User: My target is a Bacillus SMI1/KNR4 family protein.

Target sequence: MINLPQIPHLHMNEPASDKHIKEAESQLNMVLPDAYKNLLKQTNGCSVGGDVLLYGTVDITERNATWEVQQYASGYVAIGDDGGGQVLLMRLVEEEKGMDC

Starting nanobody: QVQLQESGGGLVQAGGSLRLSCTYSGQTSSIFMLGWFRQAPGKERETVATIITIDDYAQYADAVKGRFTISRDNAKDTVYLEMNSLKPEDTAVYYCASAWFSREPPVKYNWGQGTQVTVSS

Modelled complex:
């Protein structure tokens, strides 16, 4: 769970609408993790300390294509990066089948 | 840069077991994946097993599922490959690798020097 009040130097945007979130999921052909969607409903992407970018609905599809996440880390989605090659990955939660979600 | 050093290879009879180890050091915070790869004579290098570092989720090539296990001890900066029920077709040079995201190409690898595994009939 990302806790926004504990992140110093946070720069926030307007919240994402449910429609924009659904459009991003459609473009990615995936269901985004609930923790990331909750962040989007608070801020549609954000910048932390001027170095870390957490993606909004406008950027996430292009960024995942650019990193080729589906090829190199199948089952994950990139939700941000630090501009220096550290990419923030979240594992996609599959339907309930006994996994430790 | 990340440096990788494999150990544990050797000659083993079919049906036997080996454990490979790989220590990694350097700029390790950017690594998103660690893995074992192999190359048999006259063949292309192929993936054996990978682990994603955020949650240590492992994936395996079909040819080794149920026989090989990848694991990581992050306190020791070491990734392991436990190989059981070895077959002659597992004979290859085994490489440890780390991967990180970059812009061109999207993913870069650092490779160890490799360790020979030979499985005799």
């Amino acid at each position: 769970m990302i806790n926004l009040p504990q992140i110093p130097h946070l720069h926030m945007n307007e919240p994402a609408s449910d429609k924009h979130i659904k459009e991003a999921e459609s473009q990615l052909n995936m269901v985004l993790p609930d923790a990331y969607k909750n962040l989007l409903k608070q801020t549609n992407g954000c910048s932390v300390g001027g170095d870390v970018l957490l993606y909004g609905t406008v950027d996430i599809t292009e960024r995942n294509a650019t990193w080729e996440v589906q090829q190199y880390a199948s089952g994950y989605v990139a939700i941000g990066d630090d501009g220096g090659g550290q990419v923030l990955l979240m594992r996609l939660v599959e339907e309930e089948k006994g996994m430790d979600c | 840069q990340v440096q990788l050093q494999e150990s544990g290879g050797g000659l083993v009879q079919a049906g036997g077991s080996l454990r490979l180890s790989c220590t990694y050091s350097g700029q390790t915070s950017s690594i998103f994946m660690l893995g074992w790869f192999r190359q048999a004579p006259g063949k292309e290098r192929e993936t054996v097993a990978t682990i994603i570092t955020i949650d240590d989720y492992a994936q395996y090539a079909d040819a080794v599922k149920g026989r090989f296990t990848i694991s990581r001890d992050n306190a020791k900066d070491t990734v392991y490959l436990e190989m059981n029920s070895l077959k002659p077709e597992d004979t290859a040079v085994y490489y440890c690798a780390s991967a990180w995201f970059s812009r061109e190409p999207p993913v870069k690898y650092n490779w160890g020097q490799g360790t020979q595994v030979t499985v005799s009939s």

Where does the nanobody sit?

Advisor: On a patch formed by the target's helical W67 and Y72, strand residues Y76, V87, L89 and R91, and nearby loops. All structures and binding outcomes here are computed predictions, not measurements. Numbering is sequential along each chain, without an antibody scheme.

The binder's F32 in CDR1 and F101 in CDR3 cover hydrophobic surface, while CDR2 meets target Y76 and R91. This design is the first running best.

User: How does F to I at position 32 stack up against it?

Advisor: Far behind on predicted binding. F32 rests against target Y72, A73 and L89; with isoleucine, the binder has no reliable placement. The smaller side chain probably cannot span that patch.

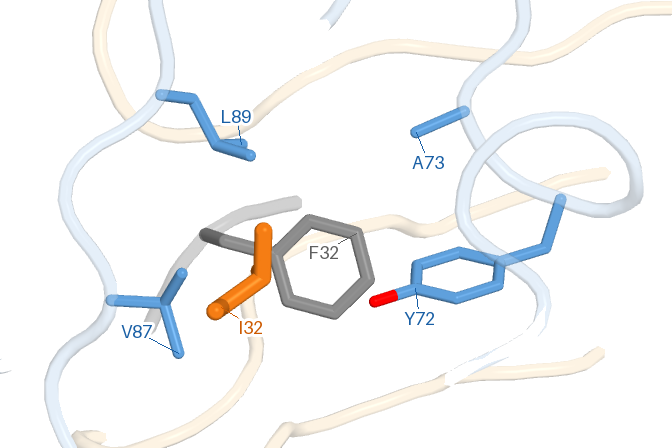
F to I at position 32, with the old side chain gray, the new one orange, and target Y72, A73, V87 and L89 blue. Here and below, any dashes link polar atoms that lie close in one sampled model; only those that persist from model to model count as bonds in the text.

User: With I to N at position 54 and S to D at position 102, would binding suffer?

Advisor: Yes, predicted binding would suffer badly. I54 in CDR2 grazes target Y76 and L89, and S102 in CDR3 grazes W67. The variant has no dependable pose. Either mutation may put unwelcome polarity beside hydrophobic surface.

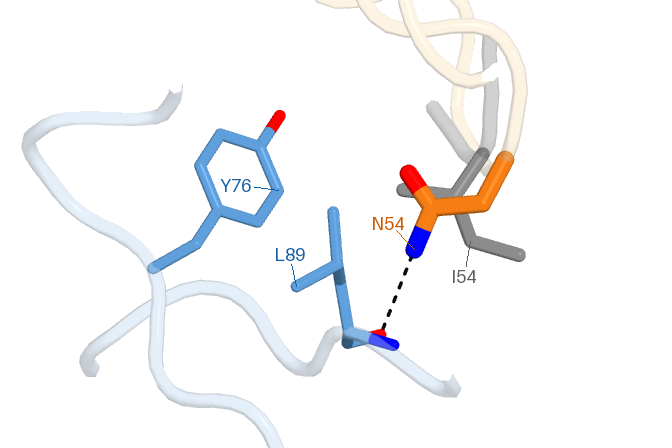
I to N at position 54, beside target Y76 and L89.

User: Does D to K at position 55, with R to N at position 103, reduce affinity?

Advisor: Yes, predicted affinity drops sharply. D55 hydrogen-bonds to target Y76 and forms a salt bridge with R91, while binder R103 lies near the target's like-charged R63. Docking becomes uncertain, plausibly because lysine repels R91, though neither mutation is isolated.

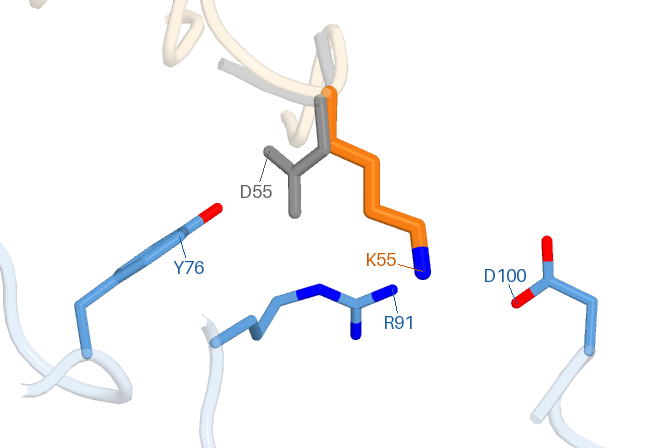
D to K at position 55, overlaid on the earlier pose, with target Y76, R91 and D100.

User: How does S to V at position 29, with F to H at position 101, compare on binding?

Advisor: It is predicted to trail by a wide margin. S29 in CDR1 only brushes target Q86, whereas F101 nestles against W67, V87 and L89. No clear pose remains, and polar histidine in that hydrophobic spot seems the likelier cause.

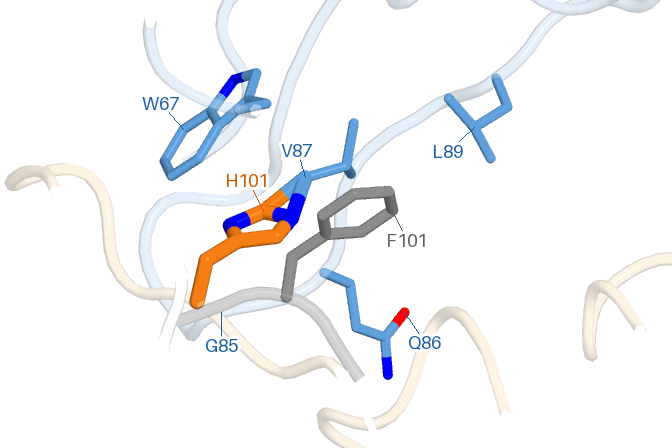
F to H at position 101, among target W67, G85, Q86, V87 and L89.

User: Would binding suffer from I to Q at position 54 and R to K at position 103?

Advisor: No, it is expected to hold steady. Q54 contacts target L88 and L89 and hydrogen-bonds to the L89 backbone. K103 makes no lasting contact, and binder F32 loses its packing against target Y72. Gains and losses may cancel, and neither mutation is kept.

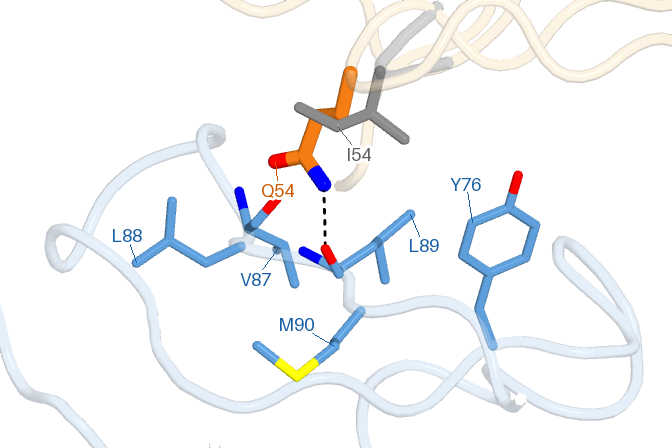
I to Q at position 54, with target Y76, V87, L88, L89 and M90.

User: Does S to A at position 29, with I to L at position 54, reduce affinity?

Advisor: Yes, modelled affinity falls greatly. Light contacts with target Q86, Y76 and L89 give way to an unsettled pose. Such faint contacts do not explain the loss.

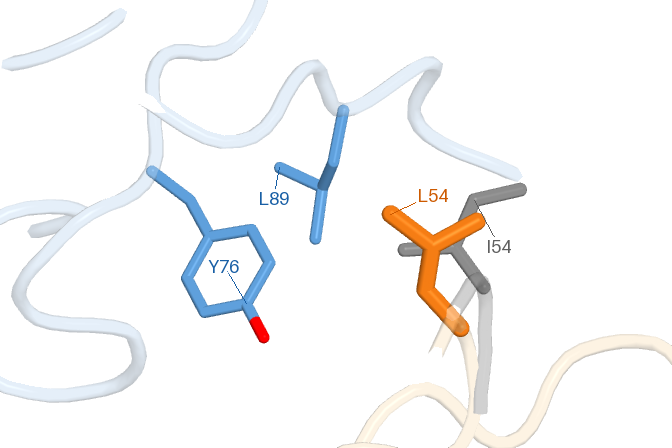
I to L at position 54, near target Y76 and L89.

User: How does I to L at position 54 stack up when paired with V to I at position 107?

Advisor: Far behind the running best in predicted binding. V107 in CDR3 leans on target Y72, and the variant cannot be placed with confidence. Extra bulk there may interfere, although leucine at 54 is common to both this loss and the previous one.

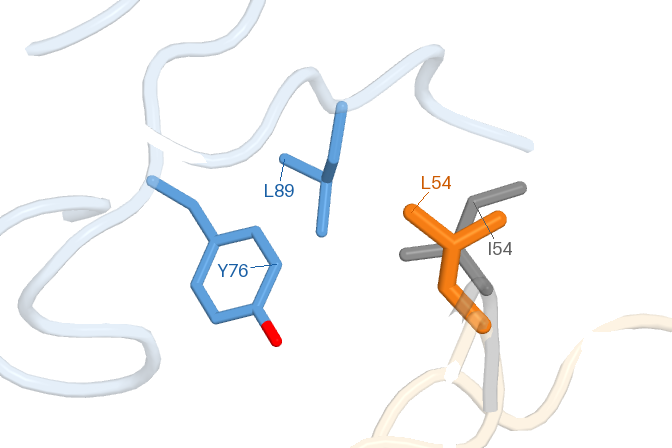
I to L at position 54, alongside target Y76 and L89.

User: If I to F at position 52 were made, would binding suffer?

Advisor: No, predicted binding would actually improve. I52 in CDR2 contacts target Y76, while phenylalanine reaches both Y76 and A73. Its broad ring probably fits this surface better. This variant becomes the running best.

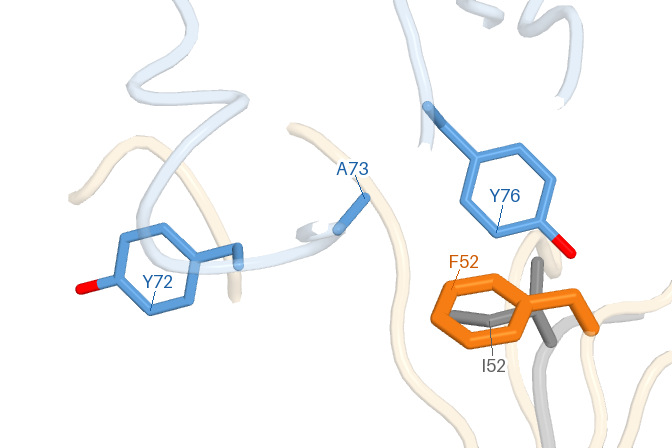
I to F at position 52, with target Y72, A73 and Y76.

User: Does Y to S at position 57 reduce affinity?

Advisor: Yes, computed affinity falls steeply. Y57 in CDR2 lies against target R91, and serine leaves no convincing pose. Aromatic rings pair well with arginine's flat, charged group, which serine is probably too short to cover.

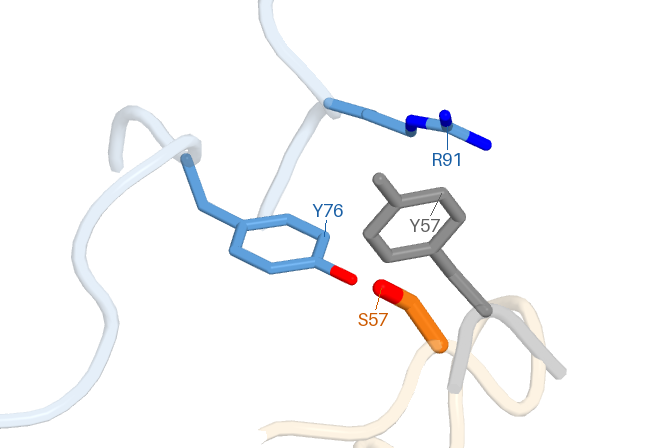
Y to S at position 57, near target Y76 and R91.

User: Where does S to T at position 30, with Y to L at position 57, stand on binding?

Advisor: Behind the running best, as modelled. In CDR1, threonine trades a faint touch on target Q86 for packing against G85. L57 only skims target Y76 and R91, again suggesting that a ring matters there.

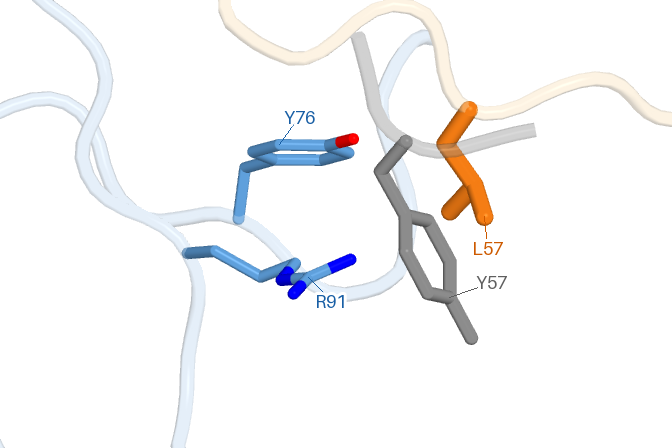
Y to L at position 57, beside target Y76 and R91.

User: Would P to D at position 106 hurt binding?

Advisor: Yes, severely, in the prediction. P106 in CDR3 sits against target W67, E68 and Y72. With aspartate the placement is unreliable, perhaps because E68 repels the added negative charge.

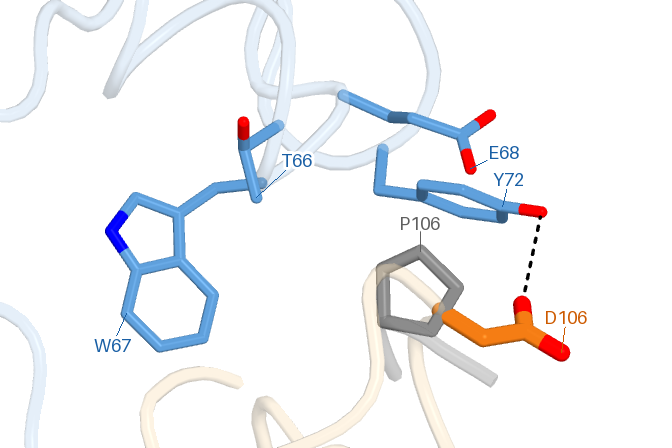
P to D at position 106, with target T66, W67, E68 and Y72.

User: Do S to G at position 102 and V to L at position 107 reduce affinity?

Advisor: Yes, a large drop is predicted. S102 brushes target W67 and V107 contacts Y72, but the variant finds no clear docking. Glycine may loosen CDR3, or leucine may fit poorly.

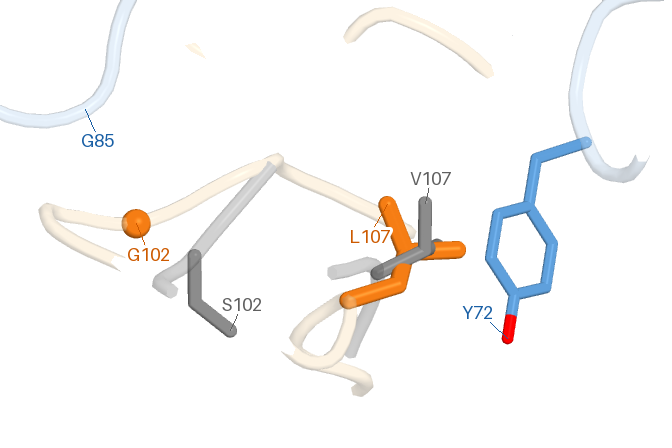
V to L at position 107 and S to G at position 102, with target Y72 and G85.

User: How does S to N at position 29, with F to M at position 52, stack up?

Advisor: Roughly level on predicted binding. N29 grazes target Q86 as serine does. M52 keeps target Y76 but loses A73, so that contact may be dispensable. The running best retains S29 and F52.

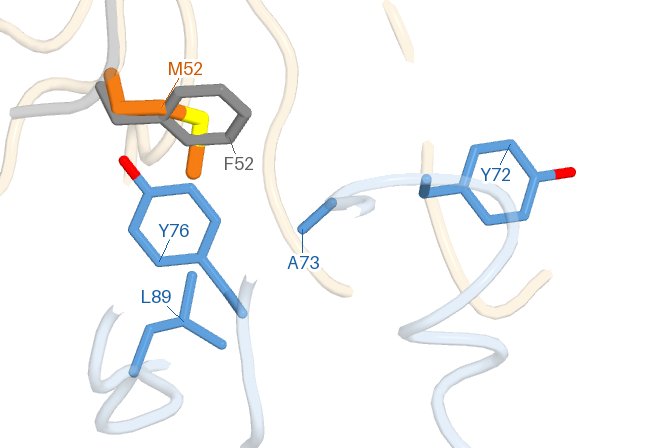
F to M at position 52, with target Y72, A73, Y76 and L89.

User: If S to Q at position 30 were made, would binding suffer?

Advisor: No, modelled binding would hold steady. Serine hardly reaches target Q86, whereas glutamine packs against it and hydrogen-bonds to the G84 backbone. These extra contacts bring no evident gain, so S30 stays.

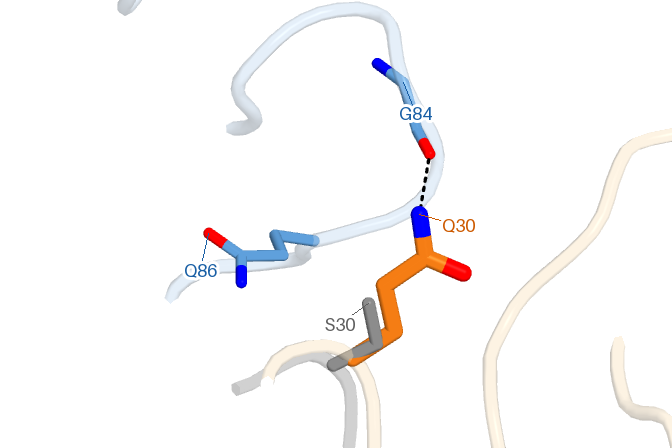
S to Q at position 30, beside target G84 and Q86.

User: Does F to L at position 52 reduce affinity?

Advisor: Yes, predicted affinity is much lower. The ring's packing against target A73 and Y76 gives way to an uncertain pose. Since isoleucine and methionine are tolerated, shape probably matters as well as hydrophobicity.

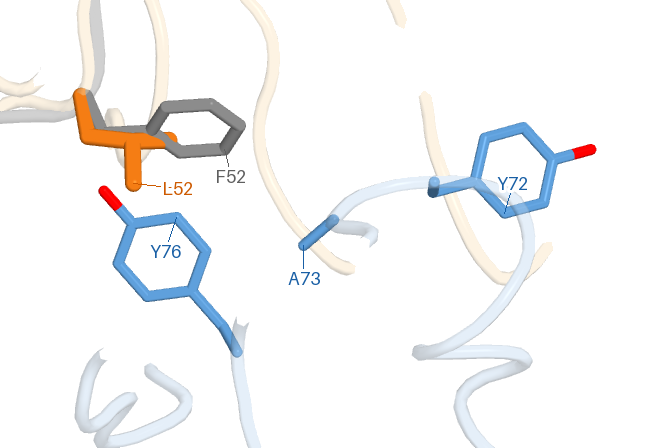
F to L at position 52, overlaid on the earlier pose, with target Y72, A73 and Y76.

User: How does I to V at position 54, with W to V at position 100, compare with the running best?

Advisor: Ahead of it on predicted binding. V54 settles against target Y76, which isoleucine only grazes. Binder position 100 in CDR3 has no stable target contact before or after, so any effect there may be indirect. Either could be responsible, and both mutations carry forward.

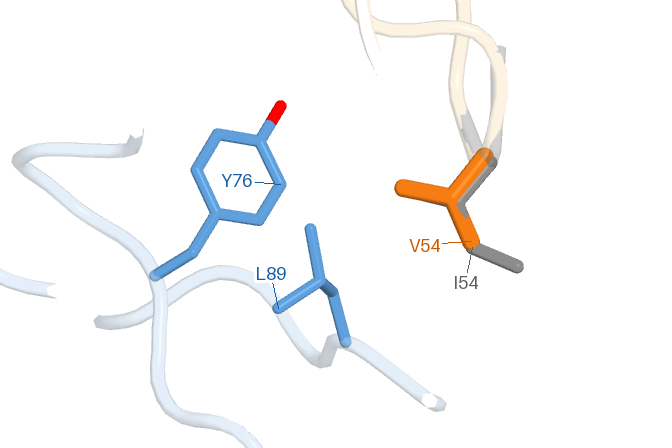
I to V at position 54, near target Y76 and L89.

User: Would binding suffer with Y to H at position 57 and P to A at position 106?

Advisor: No, it is predicted to improve. H57 keeps a ring against target R91, and A106 contacts target W67 and E68 as proline does. The unchanged contacts do not explain the gain. Both mutations join the running best.

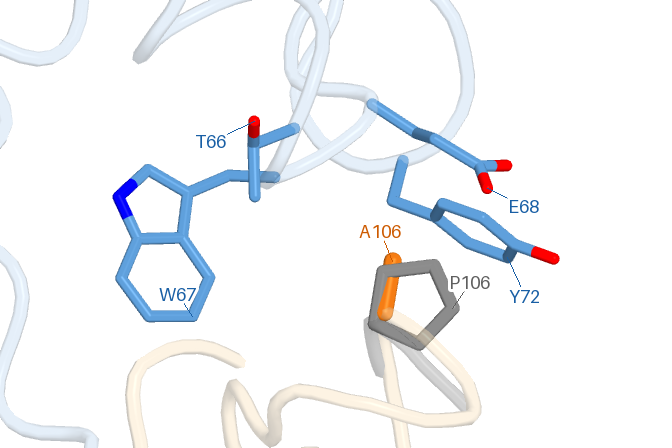
P to A at position 106, with target T66, W67, E68 and Y72.

User: Which design is best overall?

Advisor: The one carrying F52, V54, H57, V100 and A106: QVQLQESGGGLVQAGGSLRLSCTYSGQTSSIFMLGWFRQAPGKERETVATIFTVDDHAQYADAVKGRFTISRDNAKDTVYLEMNSLKPEDTAVYYCASAVFSREPAVKYNWGQGTQVTVSS

Its predicted binding is far better than the starting design's, though confidence in the interface is moderate.

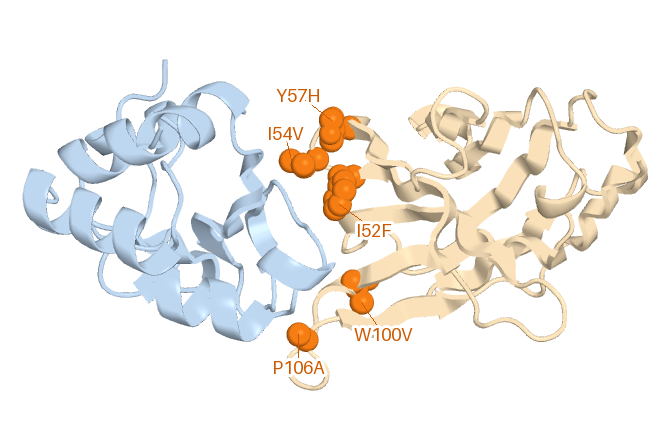
The final complex, with the target pale blue, the binder pale orange and side chains changed from the start as orange spheres.

User: What does this target want from a binder?

Advisor: The predictions favor phenylalanines at binder positions 32, 52 and 101, covering the target's aromatic and hydrophobic surface, with methionine a possible alternative at 52. Around target Y76 and R91, they favor a compact valine at 54, an acidic aspartate at 55 and a ring at 57. Along target W67, E68 and Y72, they favor small nonpolar residues: alanine or proline at 106 and valine at 107. Extra hydrogen bonds from positions 30 and 54 show no clear benefit.

Single mutations argue against isoleucine at 32, leucine at 52, serine at 57 and aspartate at 106. Paired mutations argue, less certainly, against leucine or asparagine at 54, lysine at 55, leucine at 57, histidine at 101 and larger side chains at 107.